Interviewer: The target is a XylS/AraC-family transcriptional activator of the 4-hydroxyphenylacetate 3-monooxygenase operon from Enterobacteriaceae: MEQLPGREHTLTLLAQAVFTLLLRNAKLDDHAASGMRGELKLFQRFNMLIESHFHQHWTVPDYANELHITESRLTDICRRFANRPPKRLIFDRQLREAKRLLLFSDNAVNNIAWQLGFKDPAYFARFFNRLVGCSPSAYRAKKVPVT

The starting binder is a nanobody: EVQLVESGGGVVQPGGSLRLSCAASGFMFHLDEMHWVRQAPGKGPEWVSSIDGIFDTILYADSVKGRFTISRDNSKNTLYLQMNSLRPEDTALYYCARTNPFIDTDPRDLSLLDYSSQGTLVTVSS

Structure prediction before any mutation:
């Protein structure tokens, strides 16, 4: 349910903070704490891999293979630490870069699509519109201030 | 070039099961909306099920809900349809299809989908 996105976002952040504090607490079972630290490290490695490969359109299986874990385990890790499926984290990074290039460069929309690894600009336009709710050109035209 | 190749059809008794596969190439499979469409002898095409690559939204026609399961494997660029509790009225030529990314229209408009040319025949009979 996303009718109240600010509330859902706040609850997600609070859950992540509580989970982080539990990992730091020396009162946790040593076996359980070690397992959580291992999964947190895998999650951190996943985010580093996204930064390196988001232009290459690696899919969730590609990342899971590089991490030497199953897709199911990667999904569980991402839901635990980010309350999102791994695919959404990948898309969020691609989308952040798209928005940055649209707002802070004069690059044509087709060139931005190529820079983000889309084989056809139509795929990029459809991807962007489905996730943002407007076309890349319309997003750029809103003239968000440069900061 | 875009290619969609179905397999897994055959003859099965009522109440039986089949799993259809659709091997895809030549496009960004992991981002596309994928569909199963069927055409019974002497009838027009009927939408069966869809799966979205971005939001993982899954939809079924009422006639197949609870019996059919659509899925995808992005590591193999393959779309699946698990068909259980098959009935004689499920007899049809089954096609996989994708939403054409160059047309900004409702993807459930069957005339606007990109189909394979072959399909795979499913026959449910005693």

How does it sit?

Designer: Numbering each chain sequentially, without an antibody scheme, binder Met28, Leu31, Ile54 and Phe55 cover a hydrophobic patch including target Phe91, Phe118, Tyr123, Phe127 and Leu131. Binder Glu33, Asp52 and Asp56 form salt bridges with target Arg126, Arg130 and Lys87, respectively. Every structure and binding effect here is computed, not measured.

Interviewer: What does H30T/D32Y do?

Designer: Binder His30 hydrogen-bonds to target His57 and touches Thr59, while binder Asp32 hydrogen-bonds to target Tyr123. The mutant ranks far lower than the start, with no reliable pose. Losing those bonds may be responsible, though neither replacement is isolated.

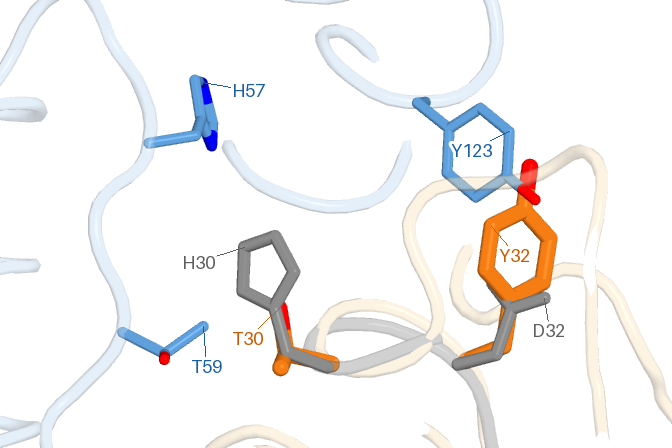
H30T/D32Y overlaid on the starting pose, with old side chains gray, new ones orange, and target His57, Thr59 and Tyr123 blue. Only one of the repeated predictions is pictured each time, with dashes for its possible hydrogen bonds; the discussion ignores those that don't recur across predictions.

Interviewer: And M28V/D32E?

Designer: Binder Met28 rests against target His57, Phe118 and Tyr123, the last also being Asp32's partner. Predicted binding is greatly reduced, and the placement is uncertain. Valine may reach too little, or glutamate too far.

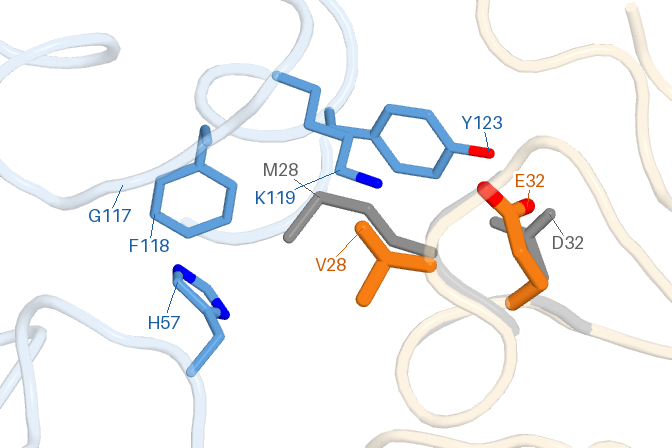
M28V/D32E on the starting pose, near target His57, Phe118 and Tyr123.

Interviewer: What about N100R?

Designer: Binder Asn100 has no consistent target contact. Predicted binding is essentially unchanged, so the start remains the incumbent. Arginine finds no steady partner either, and binder Leu31 loses contact with target Phe127.

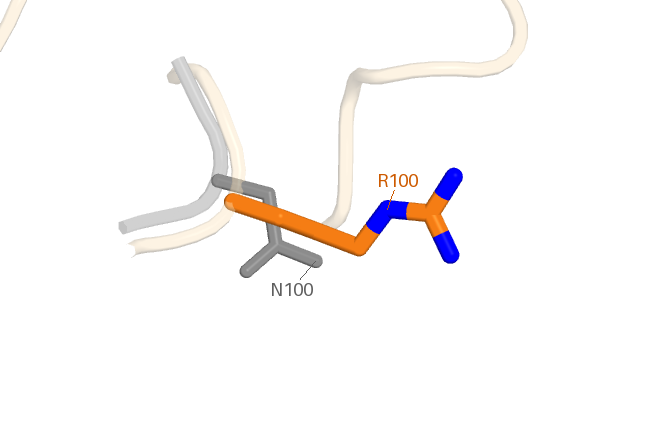
N100R, with no target residue close enough to draw.

Interviewer: How does D106F fare?

Designer: Binder Asp106 also lacks a steady partner. This mutant ranks far worse and cannot be placed confidently. The contacts don't explain why.

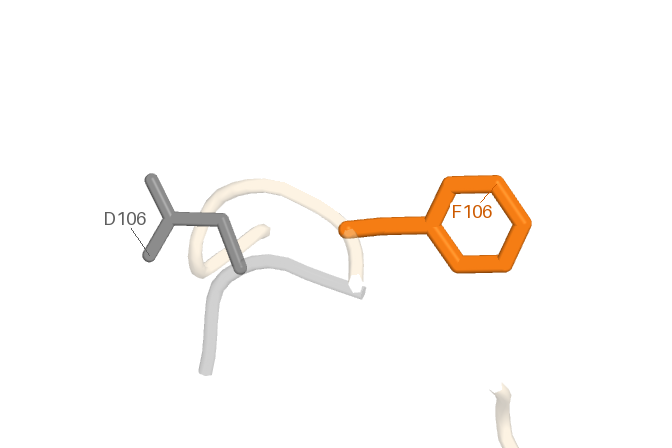
D106F overlaid on the starting pose.

Interviewer: And F102Y?

Designer: Binder Phe102 lies against target Asp120 and Ala122. The mutant ranks higher and becomes the incumbent. Tyrosine makes no lasting contact, so the reason is unclear; perhaps a more polar residue suits this spot.

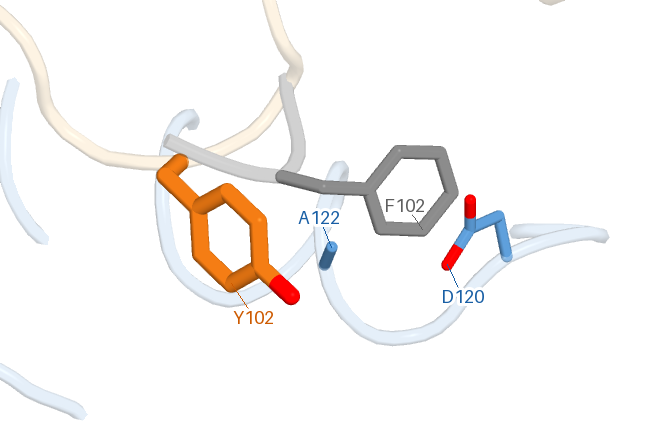
F102Y beside target Asp120 and Ala122.

Interviewer: What happens with L31F/I103W?

Designer: Binder Leu31 nestles among target Phe91, Phe118 and Phe127, while binder Ile103 has no regular contact. Predicted binding is sharply reduced, with no dependable pose. Phenylalanine may crowd the aromatic cluster, but the bulky tryptophan could also be responsible.

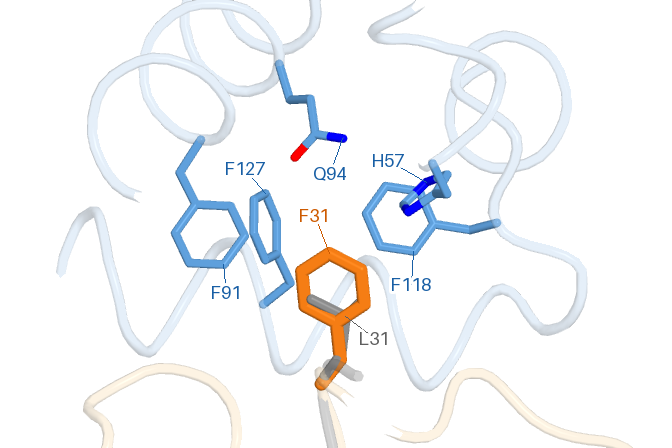
L31F on the incumbent's pose, among target Phe91, Phe118 and Phe127.

Interviewer: And N100R/Y102E?

Designer: Neither binder Asn100 nor Tyr102 holds a steady contact. The pair ranks better and is carried forward. Arg100 grazes target Arg126, and Glu102 sits near target Asp120, normally an unfavorable meeting of like charges. Binder Leu31 trades target Phe127 for Tyr123 and gains a backbone hydrogen bond to Arg126. That adjustment may help. N100R alone makes little difference in the starting design, suggesting that glutamate or the combination matters.

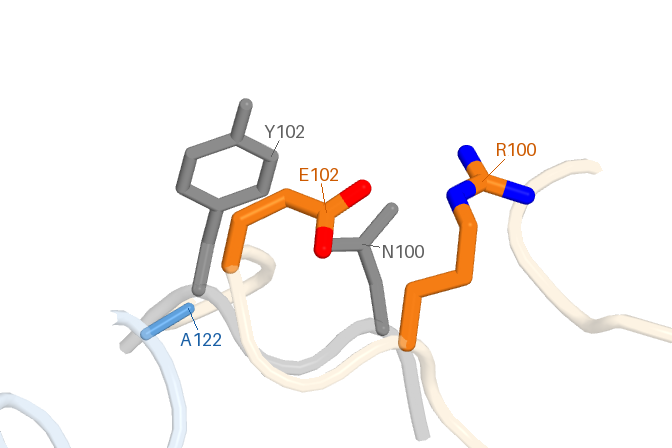
N100R/Y102E near target Ala122.

Interviewer: What about F55L/D106F?

Designer: Binder Phe55 leans on target Arg130 and Leu131; binder Asp106 still has no steady partner. Predicted binding is improved, giving a new incumbent. Leu55 keeps only the Arg130 contact, and Phe106 makes no consistent one. Target Arg126 gains packing from binder Ile54 and a backbone hydrogen bond from Ile103, while losing Leu31's. The smaller leucine may let the interface resettle, but neither replacement earns sole credit. Since D106F alone ranks far lower, its effect apparently depends on context.

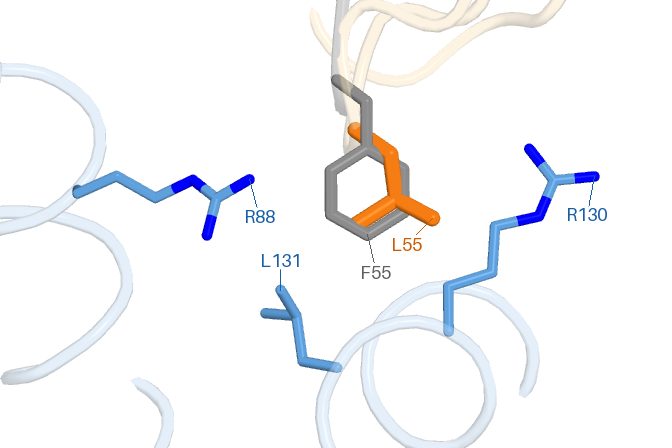
F55L with target Arg88, Arg130 and Leu131.

Interviewer: How does L55G/P101R compare?

Designer: Binder Leu55 touches target Arg130, and binder Pro101 meets target Ala122 and Tyr123. The mutant ranks much lower, its pose unresolved. Glycine removes a packing side chain and arginine replaces a compact, rigid ring; either could unsettle the fit.

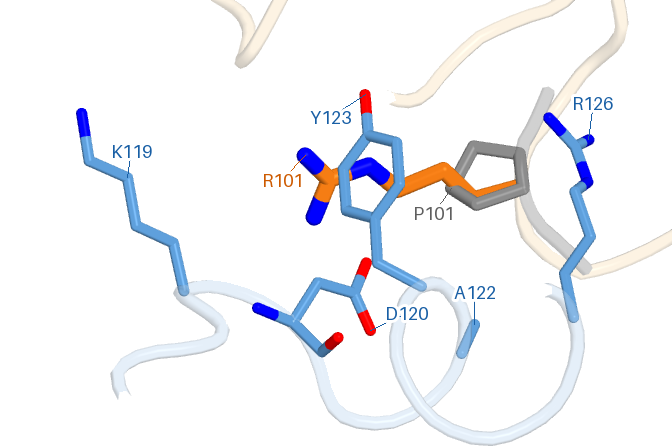
P101R on the incumbent's pose, near target Ala122, Tyr123 and Arg126.

Interviewer: And L31Q/D56F?

Designer: Binder Leu31 now contacts target Phe91, Phe118 and Tyr123, while binder Asp56 pairs with target Lys87. This ranks far worse, without a trustworthy placement. Plausible costs are a polar amide in a greasy patch and a lost salt bridge.

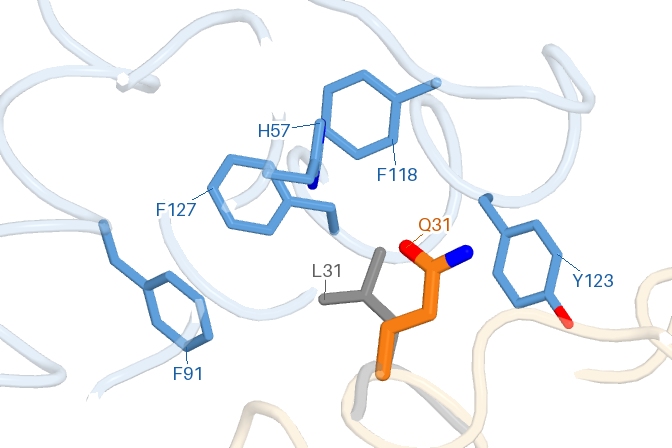
L31Q on the incumbent's pose, among target Phe91, Phe118 and Tyr123.

Interviewer: What does E33Y do?

Designer: In the incumbent, binder Glu33 forms its salt bridge with target Arg130. Predicted binding is reduced. Tyrosine only brushes target Arg126 and Arg130. Binder Asp104 picks up a salt bridge to Arg130, apparently without making up for the missing charge.

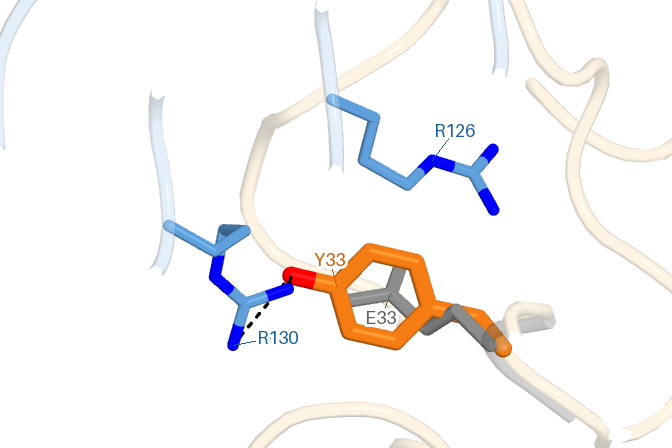
E33Y beside target Arg126 and Arg130.

Interviewer: And G53V?

Designer: Binder Gly53 makes a backbone hydrogen bond to target Lys87. The mutant ranks far lower. Valine keeps that bond and even adds packing against the lysine, so the contacts don't account for it. The loop may need a backbone shape that glycine adopts more easily.

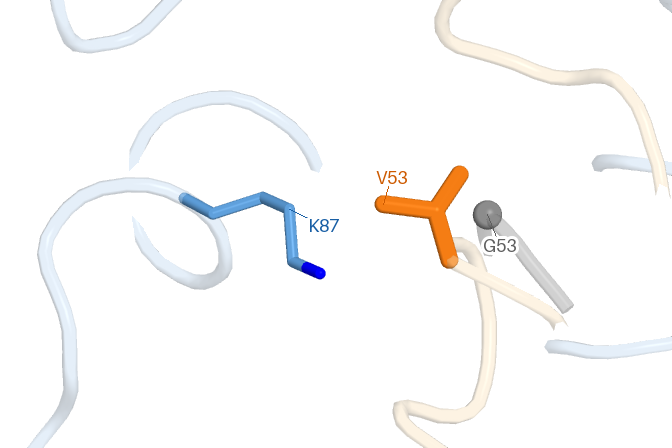
G53V beside target Lys87.

Interviewer: What about D52P/R98F?

Designer: Binder Asp52 forms a salt bridge with target Arg130, and binder Arg98 hydrogen-bonds to target Tyr123. Predicted binding is heavily reduced, and no clear pose emerges. Neither new side chain can supply those polar interactions, and proline may also distort the loop.

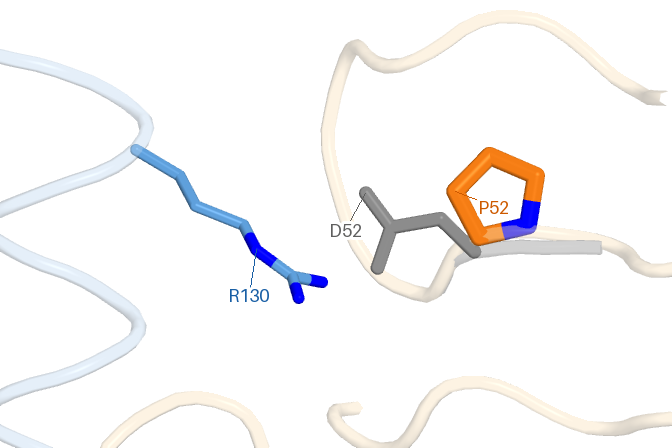
D52P on the incumbent's pose, beside target Arg130.

Interviewer: How does E33N/E102D fare?

Designer: Binder Glu33 pairs with target Arg130, while binder Glu102 skims target Ala122 and Arg126. The mutant ranks much worse. Asn33 only grazes the two arginines, and Asp102 just reaches Ala122. Binder Thr99 and Arg100 lose backbone hydrogen bonds to target Arg126, although binder Leu31 regains one, and binder Pro101 leaves target Ala122. The lost charge, a shifted loop or both may be responsible.

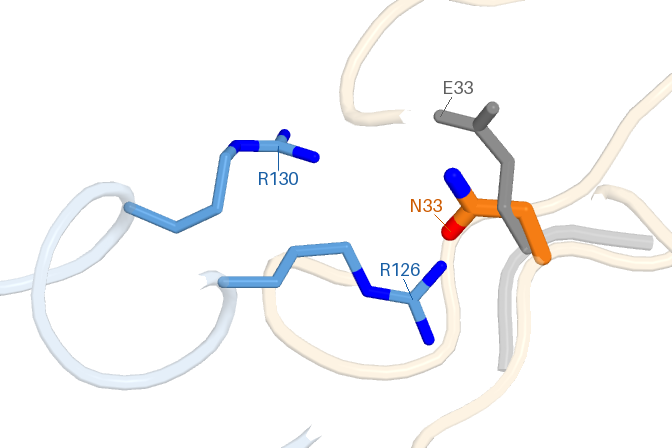
E33N beside target Arg126 and Arg130.

Interviewer: And I103L?

Designer: Binder Ile103 has a backbone hydrogen bond to target Arg126. The mutant ranks about level, and the incumbent stays. Leucine makes only glancing contact with that arginine, suggesting this particular bond is dispensable.

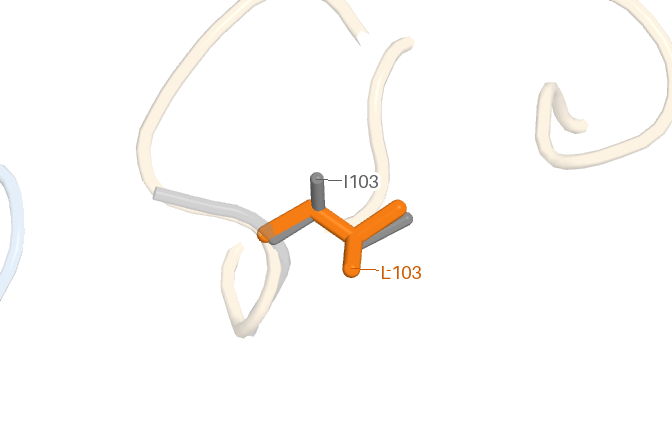
I103L, with no target residue close enough to draw.

Interviewer: Which design ranks highest overall?

Designer: The one carrying F55L/N100R/F102E/D106F relative to the start: EVQLVESGGGVVQPGGSLRLSCAASGFMFHLDEMHWVRQAPGKGPEWVSSIDGILDTILYADSVKGRFTISRDNSKNTLYLQMNSLRPEDTALYYCARTRPEIDTFPRDLSLLDYSSQGTLVTVSS

It ranks far higher than the start, and its predicted interface is moderately confident.

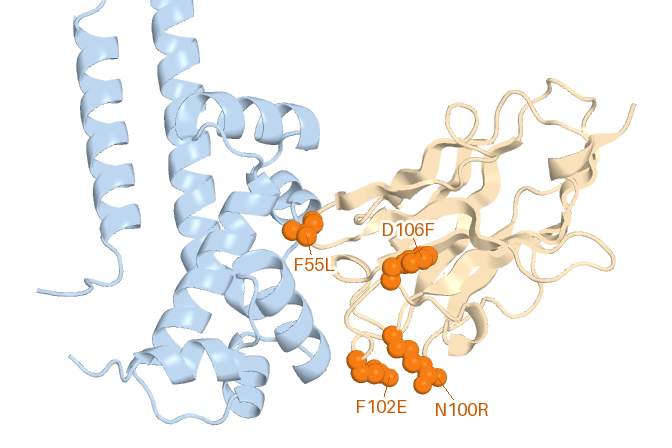
The final complex, with the target pale blue, the binder pale orange and side chains differing from the start as orange spheres.

Interviewer: What does this target want from a binder?

Designer: The predictions favor aliphatic side chains against its aromatic patch, supplied by binder Met28, Leu31 and Ile54, with Leu55 against target Arg130. They favor acids facing its positive residues: binder Asp32 at target Arg126, binder Glu33 and Asp52 at target Arg130, and binder Asp56 at target Lys87. Binder His30 and Arg98 add hydrogen bonds to target His57 and Tyr123, while binder Thr99, Arg100 and Ile103 hold target Arg126 through backbone hydrogen bonds.

On the binder, they also favor glycine at 53 and, alongside Arg100, glutamate at 102. They argue against branching at 53 and removing the charge at 33. Bulk or polarity at 31, and replacing Asp32 or Pro101, also look unfavorable, though that evidence comes only from paired replacements.